Scientist: The target is AraC effector-binding domain-containing protein, from Actinomycetota.
Target sequence: MSTKIISGRLICGVPVEIYSIMFVDQYDPKAIPTAWQKFWSEFPKSDFPKNSEAFGVSTPIAGSNGKLQYIAGVEVNQGYVAPAGFELVTIPAGNYLEVTHSGNISGLAQSYGQAYGVVFPQSGLEMREGPHLELYNLTLDPNSDDFTMGILIPVK
Starting design: NIFDKAGDLTAEQVYEIMKEAADNIEEYADKKGLNSPEAKEIIKQAKKNLKKLYEKYKDKDDDDDDDADEKLKDQGFRVATRIFLRDIMILILQ

The predicted pose of the binder on its target:
């Protein structure tokens, strides 16, 4: 387990509303994959980041009693003008507990369980308000055993 | 610990991992004073809904392979784990 300081950055991505655990009967497993498909098909290729990093950004939707917004996107420069259907969000500067998932995407449940149920509770760190992040490398195939991604929990 | 069960986990094994993680989150919340009536209700409902979701998917554990979308349907419970534990922590913080 390691902590990571992330500078403030602007993300341009495809937003989707996610029904949380509080709305389990309405959960749609295709919501996040669909957001990424729209990102790949519609985000200008010339604006793709050179470092191949992408972010899944999760925040609560105020007043919704358990819905989240998920944004599938990449860092852009300040002043970037989002294409139609895209939104801009800021990842505030701050500290994160990073837990790395290694292996194909089918093992992700175990990595999330470790991150939120073992590593974070045992870390001595305190969670802060802020977006919860997934950090992807766009060059990696999620179905490959070589896949990795970061699970980033906002901490003080 | 959780990694000791990585690989070919059944839906039941995934549920057990998620249930243990939810129990650990509850213990963390109590220790950190995140124990308002609202936070306790969120954790209680989340545990019930995790079990409800597991029950929905346990009868579909890799047995039905005639559908072109079978891997996506089978992944529904596994993908939902992004939501469950993260949701508990987000919602109890306010």
């Amino acid at each position: 387990m390691s902590t990571k300081i992330i500078s403030g950055r602007l993300i341009c991505g495809v937003p989707v509303e996610i029904y949380s655990i509080m709305f389990v009967d309405q959960y749609d497993p295709k919501a996040i994959p669909t957001a990424w498909q729209k990102f790949w098909s519609e985000f200008p290729k010339s604006d793709f980041p050179k470092n191949s990093e992408a972010f899944g950004v999760s925040t609560p939707i105020a007043g919704s009693n358990g819905k989240l917004q998920y944004i599938a996107g990449v860092e852009v420069n300040q002043g970037y003008v989002a294409p139609a259907g895209f939104e801009l969000v800021t990842i505030p500067a701050g500290n994160y507990l990073e837990v790395t998932h290694s292996g194909n995407i089918s093992g992700l449940a175990q990595s999330y369980g470790q991150a939120y149920g073992v590593v974070f509770p045992q870390s001595g760190l305190e969670m802060r308000e802020g977006p919860h992040l997934e950090l992807y490398n766009l060059t990696l195939d999620p179905n490959s055993d070589d896949f990795t991604m970061g699970i980033l929990i906002p901490v003080k | 610990n959780i990694f000791d069960k990585a690989g070919d986990l059944t839906a039941e094994q995934v549920y057990e991992i998620m249930k243990e993680a939810a129990d650990n989150i509850e213990e963390y919340a109590d220790k950190k004073g995140l124990n308002s009536p609202e936070a306790k209700e969120i954790i209680k409902q989340a545990k019930k809904n995790l079990k409800k979701l597991y029950e929905k998917y346990k009868d579909k554990d890799d047995d039905d392979d005639d559908d072109a979308d079978e891997k996506l349907k089978d992944q529904g419970f596994r993908v939902a784990t992004r939501i469950f534990l993260r949701d508990i922590m987000i919602l109890i913080l306010q």
Every structure and every shift in binding discussed here is a computed prediction, not a measurement. First, L91M. Leu91 sits in the binder's helix 3 and packs on the target's Met22 and Gly66. How would you classify the variant: affinity-enhancing, affinity-reducing or neutral?

Colleague: Affinity-enhancing, by prediction, so it becomes the baseline. Met91 keeps Met22 but gives up Gly66. One nonpolar side chain replaces another, and the local contacts don't explain the gain. Small shifts elsewhere, such as Ile83 reaching the target's Ile32, may contribute.

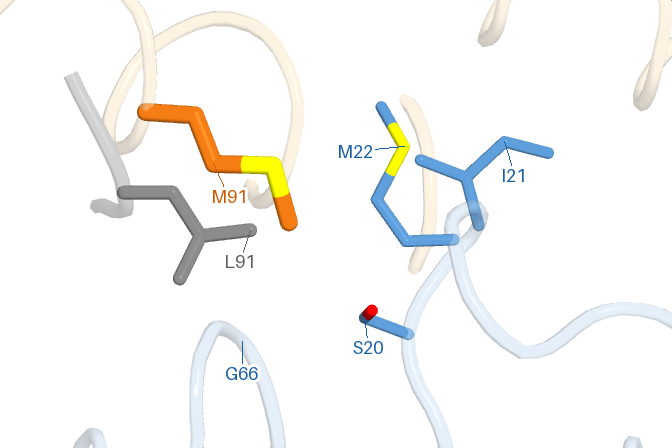
L91M in close-up, with the old side chain gray, the new one orange and target residues, including Met22 and Gly66, blue. These views use one predicted model apiece and draw its polar contacts as dashes; the text goes by what most predictions agree on, which may be fewer bonds.

Scientist: Next, G76L. Gly76, also in helix 3, makes a backbone hydrogen bond to the target's Tyr27. Does G76L weaken binding?

Colleague: Yes, and the predicted loss is large, so the baseline stands. The bond to Tyr27 disappears, and Leu76 only grazes the target's Pro29. The likely reason is size: a bulky side chain now sits where there was none, at a point where the backbone itself meets the target.

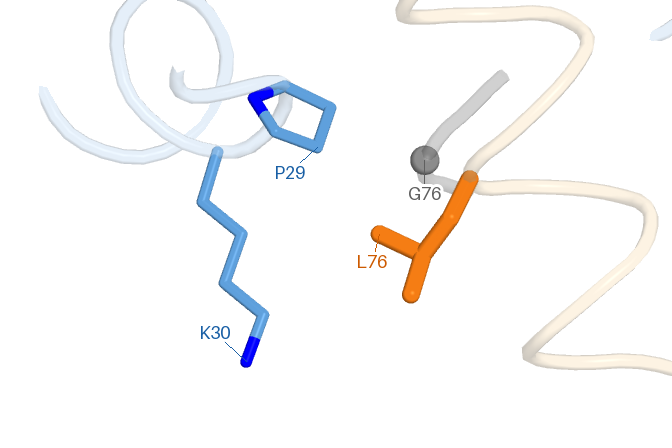
G76L in close-up, with the target's Pro29 and Lys30.

Scientist: Now R82K. Arg82, in the middle of helix 3, packs on the target's Ile32, Leu108 and Tyr112, forms a salt bridge with Glu134 and hydrogen-bonds to Tyr136. Is the substitution favourable or unfavourable?

Colleague: Strongly unfavourable, in the model's view, and it is dropped. Lys82 keeps the salt bridge, Leu108 and Tyr112, but loses Ile32 and the hydrogen bond to Tyr136. Positive charge alone is apparently not enough here; arginine's larger, more polar end group seems to matter as well.

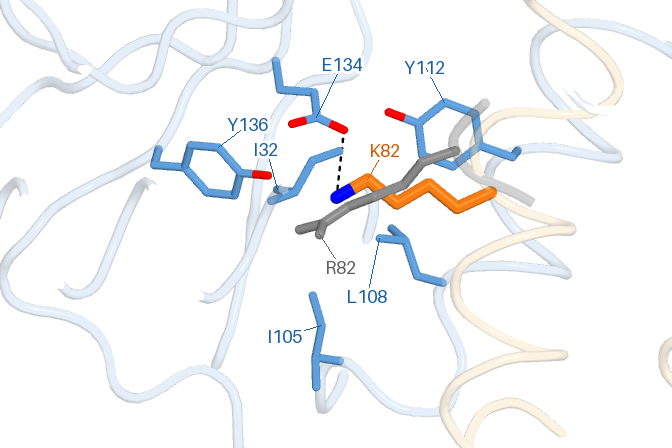
R82K in close-up, with target residues including Ile32, Leu108, Glu134 and Tyr136.

Scientist: The next variant carries two substitutions, N49I and R86H. Asn49, in helix 2, packs on the target's Ile21 and Val24, and its side chain hydrogen-bonds to the backbone of Ile21. Arg86, in helix 3, hydrogen-bonds to Ser58 and packs on Ser58, Tyr116 and His132. How do you classify the pair?

Colleague: Affinity-reducing, with a large predicted drop, so the baseline is unchanged. The model can't place this variant reliably, so there are no new contacts to read. Isoleucine's side chain cannot hydrogen-bond as asparagine's does, which may hurt, but the two effects can't be separated.

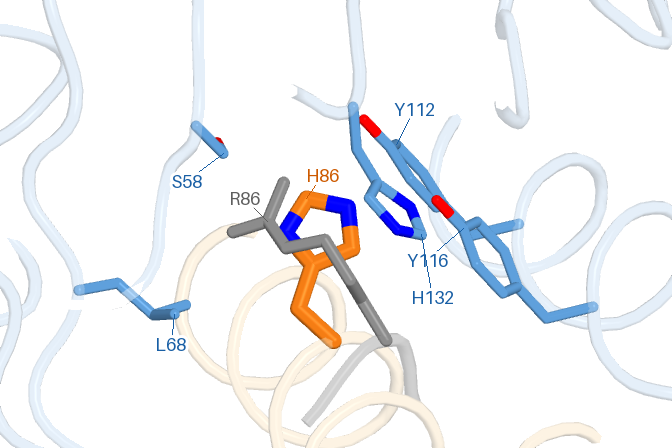
R86H in close-up, with target residues including Ser58, Tyr116 and His132.

Scientist: Another pair: L72Y and M91F. Leu72, near the start of helix 3, has no steady contact with the target, while Met91 packs on Met22. Does the pair weaken binding?

Colleague: Yes, it is predicted to, and the baseline stays. Tyr72 now packs on the target's Lys30. Phe91 leaves Met22 for Ser20, Gly66 and Leu68, while the binder's Phe84 loses Ser20 and Tyr27. Perhaps the bulkier ring at 91 crowds its surroundings, though the pair doesn't prove it.

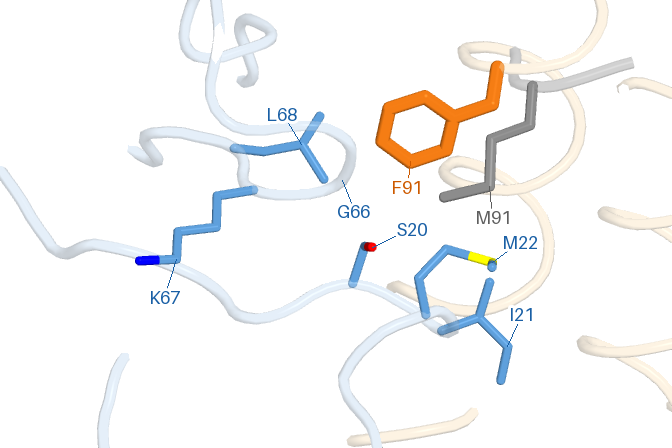
M91F in close-up, with target residues including Ser20, Met22, Gly66 and Leu68.

Scientist: V79Q, then. Val79, in helix 3, makes only slight contact with the target's Tyr27 and Pro29. Favourable or unfavourable?

Colleague: Favourable, according to the prediction, and V79Q joins L91M in the baseline. Gln79 packs on Pro29 and Pro33. Its greater length probably lets it cover a surface that valine hardly reaches. Arg82 also picks up a hydrogen bond to the target's Tyr70.

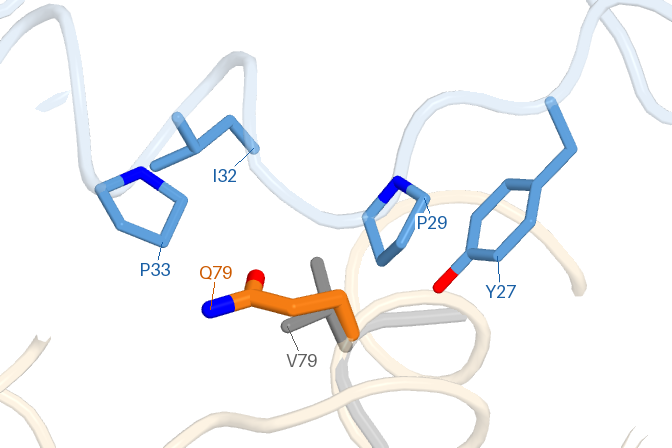
V79Q in close-up, with the target's Tyr27, Pro29, Ile32 and Pro33.

Scientist: D30K comes together with D87Q. The binder's Asp30, in helix 1, has no steady contact. Asp87, in helix 3, packs on the target's Ser20, and its side chain hydrogen-bonds to the backbone of Ile21. How would you classify this one?

Colleague: Neutral, as modelled, so the baseline is kept. The binder's new Lys30 touches nothing steadily. Gln87 does more than before: it hydrogen-bonds to the backbone of Tyr19, Ile21 and Gly66, and packs on Ser20, Ile21 and Leu68. Yet Gln79 loses Pro29 and Ala46 loses Ile21, which may offset the gain.

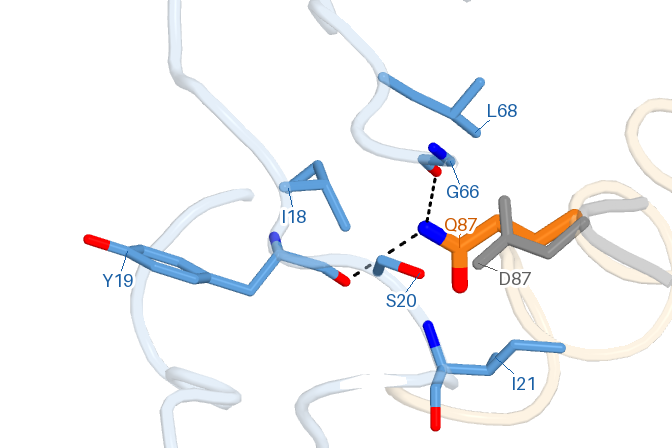
D87Q in close-up, with target residues including Tyr19, Ser20, Ile21 and Gly66.

Scientist: N49A with I83L. Asn49 still holds the backbone of Ile21 and packs on Ile21 and Val24; Ile83, in helix 3, packs on the target's Ile18. Does this variant bind more weakly?

Colleague: It does, by prediction, and the baseline remains. Leu83 keeps Ile18 and adds Tyr27, whereas Ala49 packs only on Met22. The likelier cost is at 49, since alanine has no polar group to replace the lost hydrogen bond, but the substitutions were not tried separately.

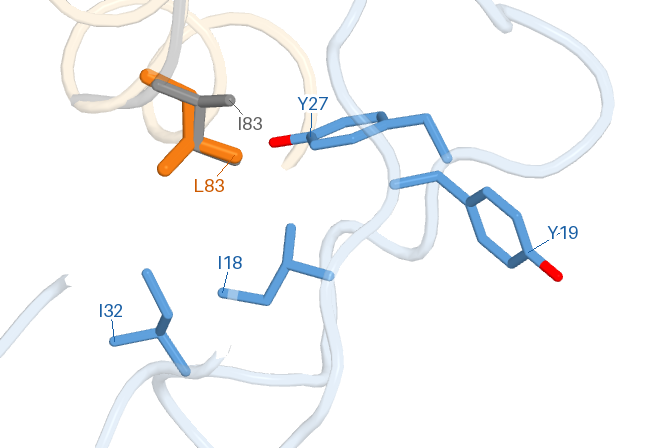
I83L in close-up, with the target's Ile18, Tyr19, Tyr27 and Ile32.

Scientist: L72Y again, this time with D74L. Neither Leu72 nor Asp74, both early in helix 3, has a steady contact. Favourable or unfavourable?

Colleague: Neither; predicted binding is about the same, and the baseline doesn't move. Tyr72 packs on the target's Lys30 and Leu74 touches nothing steadily. Gln79 loses Pro29, and Tyr57 loses Tyr27. This edge of the interface seems to have little influence.

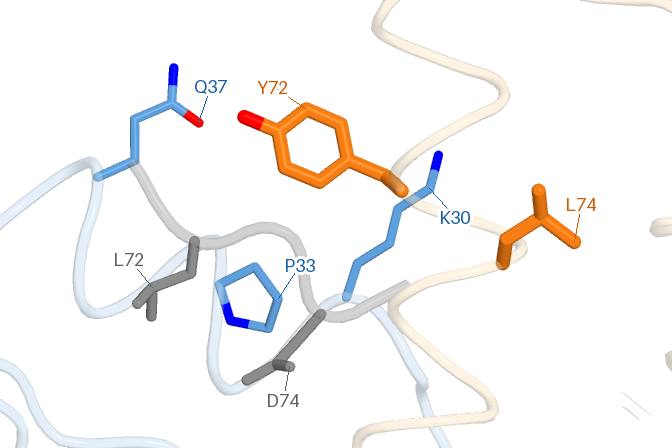
L72Y and D74L in close-up, the old binder laid onto the new pose, with the target's Lys30, Pro33 and Gln37.

Scientist: What about L72E alone, at the same contact-free position? Enhancing, reducing or neutral?

Colleague: Neutral again, as computed, and not carried forward. Glu72 does find a partner, packing on the target's Lys30 and forming a salt bridge with it. Opposite charges suit each other, but the attraction is apparently worth little here.

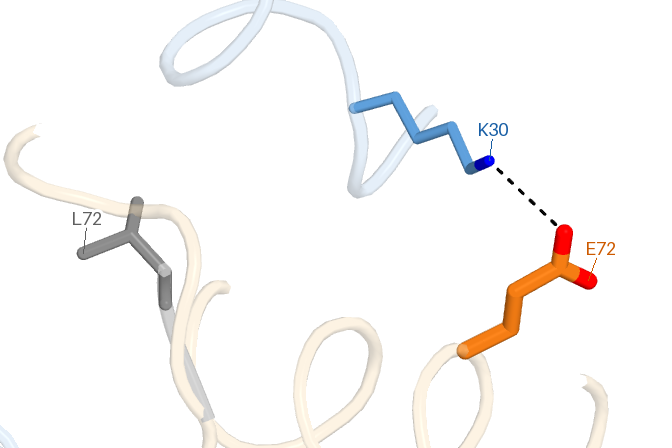
L72E in close-up, the old binder laid onto the new pose, with the target's Lys30.

Scientist: Q45E. Gln45, in helix 2, packs on the target's Met22. Does the substitution weaken binding?

Colleague: No, predicted binding looks unaffected, and the baseline stays. Glu45 packs on Met22 just as glutamine does. The added negative charge finds no partner on the target, which fits the lack of benefit.

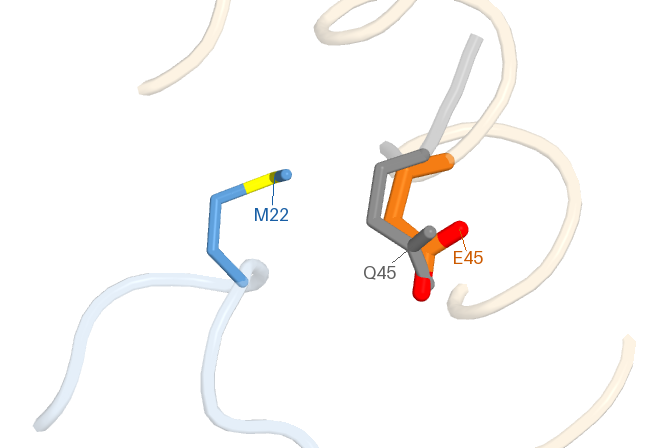
Q45E in close-up, with the target's Met22.

Scientist: Now two positions in helix 1, I17M and I25A. Ile17 packs on the target's Gln110, and Ile25 on Tyr116. Is the pair favourable?

Colleague: No, it is predicted to be highly unfavourable, so the baseline holds. Met17 still packs on Gln110, but Ala25 loses Tyr116, and the whole binder shifts in its pose. Alanine is probably too small to fill isoleucine's place, though the pair leaves room for doubt.

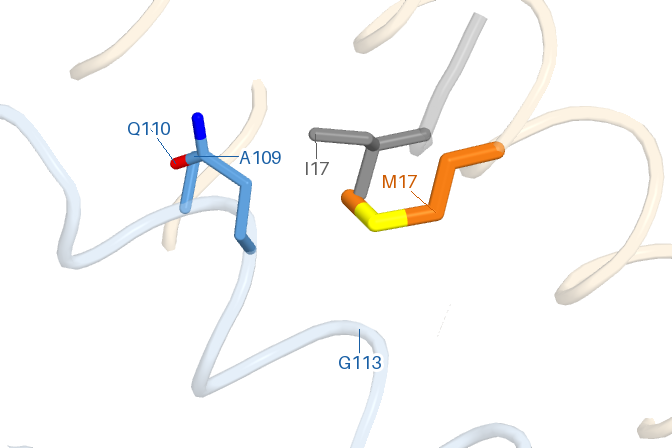
I17M in close-up, with the target's Ala109, Gln110 and Gly113.

Scientist: V14L and R86P together. Val14, in helix 1, packs on the target's Ala109. Arg86 hydrogen-bonds to Ser58 and packs on Ser58, Tyr116 and His132. How do you classify it?

Colleague: Affinity-enhancing, by prediction, and both substitutions enter the baseline. Leu14 makes only slight contact with Ala109. Pro86 gives up Ser58 but packs on Tyr112, Tyr116 and His132, where a nonpolar side chain plausibly suits the aromatic rings. Phe3, in the binder's first loop, also gains Gly113 and Gln114. Which substitution brings the benefit is unresolved.

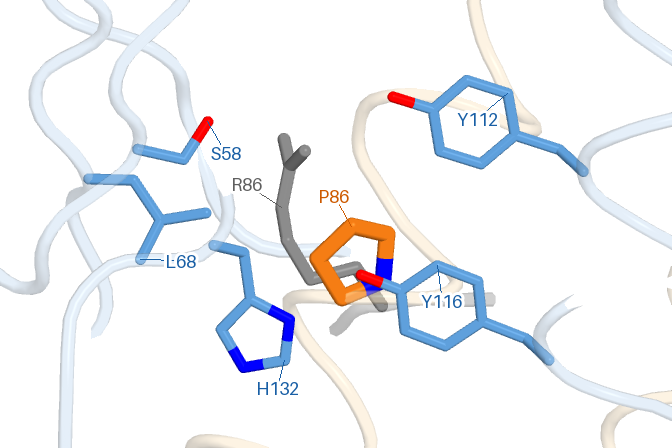
R86P in close-up, with target residues including Ser58, Tyr112, Tyr116 and His132.

Scientist: L9F with M89L. Leu9, in the first loop, packs on the target's Gln110. Met89, in helix 3, packs on Tyr116, Phe120, Met127, His132 and Ile153. Does the variant lose affinity?

Colleague: Yes, that is the prediction, and the baseline stays put. Phe9 keeps Gln110. Leu89 keeps Tyr116, Phe120 and Met127 but loses His132 and Ile153, perhaps because it is shorter than methionine. Phe3 also loses Gly113 and Gln114, so the blame can't be assigned.

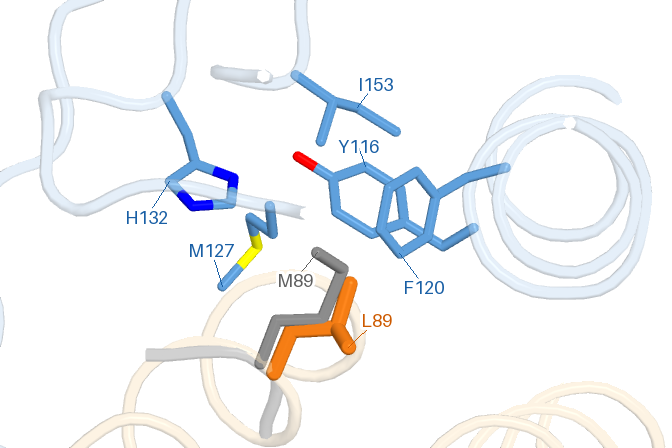
M89L in close-up, with the target's Tyr116, Phe120, Met127, His132 and Ile153.

Scientist: A21G. Ala21, in helix 1, lies lightly against the target's Gly113 and Gly117. Favourable or unfavourable?

Colleague: Unfavourable, as predicted, so it is set aside. Gly21 retains only a faint contact with Gly117. That direct change looks too small to explain the result. Phe3 also loses Gly113, Val118 and its backbone hydrogen bond to Gln114, but why is unclear.

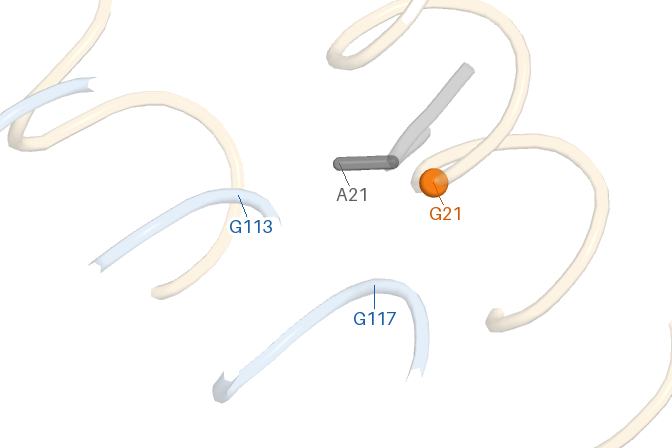
A21G in close-up, with the target's Gly113 and Gly117.

Scientist: Back to Arg82, with R82F. Arg82 still packs on Ile32, Leu108 and Tyr112, pairs with Glu134 and hydrogen-bonds to Tyr136. Your classification?

Colleague: Affinity-reducing, with a large predicted loss; the baseline is kept. Phe82 holds on to Ile32 and Tyr112 but loses Leu108, the salt bridge and the hydrogen bond. An uncharged ring can't satisfy Glu134, which is the likely problem.

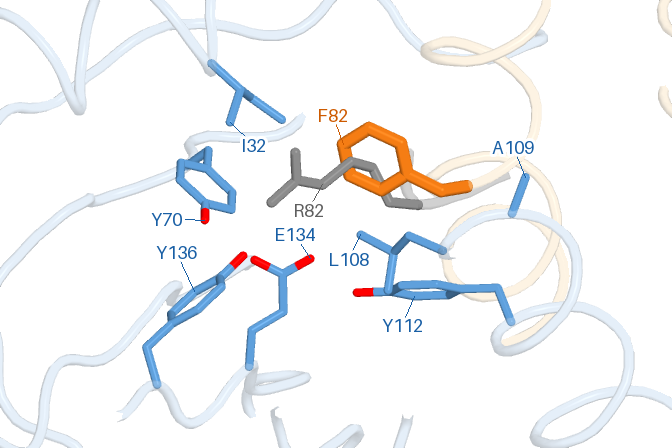
R82F in close-up, with target residues including Ile32, Tyr112, Glu134 and Tyr136.

Scientist: D64E. Asp64 is in the loop between helices 2 and 3, with no steady contact. Does changing it weaken binding?

Colleague: No, the predicted binding is about the same, and the baseline is unchanged. Glu64 also touches nothing steadily, and the charge is the same. Phe3 loses its backbone hydrogen bond to Gln114, without a clear effect.

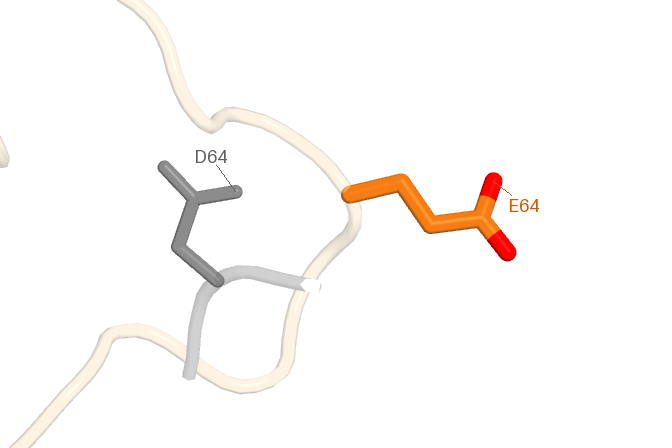
D64E in close-up, the old binder laid onto the new pose, with no target residue close enough to be drawn.

Scientist: N24H and Y28F, both in helix 1. Asn24 packs on the target's Gly117, and its side chain hydrogen-bonds to that residue's backbone. Tyr28 packs on Phe120, Pro121 and Met127, and its side chain hydrogen-bonds to the backbone of Leu125 and Met127. Is the pair favourable?

Colleague: Unfavourable, the prediction says, so the baseline stays. His24 reproduces both of asparagine's contacts. Phe28 keeps Phe120 and Pro121 but loses Met127 and both hydrogen bonds. Without tyrosine's hydroxyl it cannot make them, which probably costs affinity, though N24H may contribute.

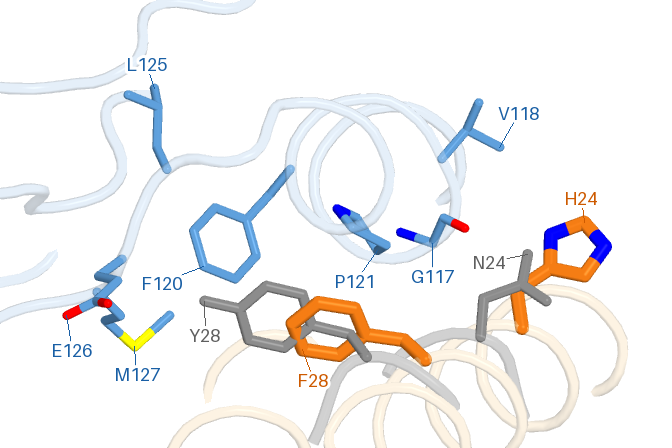
N24H and Y28F in close-up, with target residues including Gly117, Phe120, Pro121, Leu125 and Met127.

Scientist: So which design ends up best?

Colleague: The one carrying L91M, V79Q, V14L and R86P, predicted to bind far better than the start.
Final design: NIFDKAGDLTAEQLYEIMKEAADNIEEYADKKGLNSPEAKEIIKQAKKNLKKLYEKYKDKDDDDDDDADEKLKDQGFRQATRIFLPDIMIMILQ

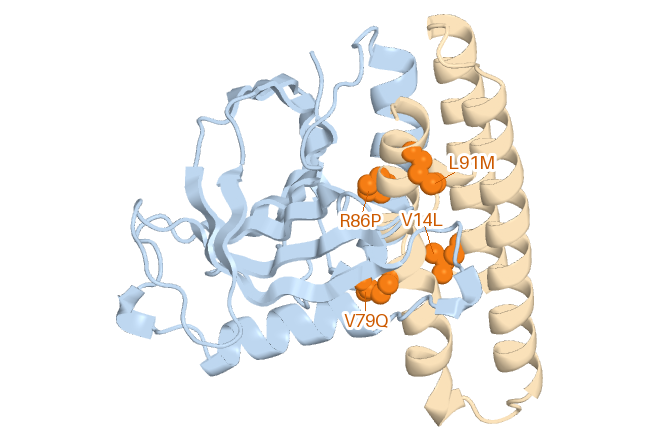
The whole final complex, target pale blue and binder pale orange, with the side chains that differ from the start as orange spheres.

Scientist: What does this target want from a binder, then?

Colleague: The predictions favor a helix 3 that carries most of the interface. Its clearest demand is arginine at 82, to pair with Glu134, reach Tyr136 and pack on Ile32 and Leu108; lysine and phenylalanine both fall far short. Keep glycine at 76, where the backbone meets Tyr27. Use a long polar side chain such as glutamine at 79, against Pro29 and Pro33, and methionine at 91, beside Met22.

Other lessons are less certain because substitutions came in pairs. Proline at 86 appears to suit Tyr112, Tyr116 and His132, and methionine at 89 reaches deeper among nonpolar and aromatic neighbours than leucine. In helix 2, asparagine at 49 seems worth keeping for the backbone of Ile21. In helix 1, keep isoleucine at 25 against Tyr116, tyrosine at 28 for the backbone of Leu125 and Met127, and alanine at 21, where glycine alone is predicted to hurt.

Avoid trimming nonpolar side chains that fill the interface, removing polar groups that already have partners, or adding bulk where the backbone sits close. Expect little from positions 45, 64 and 72: even a new salt bridge to Lys30 leaves predicted binding about the same.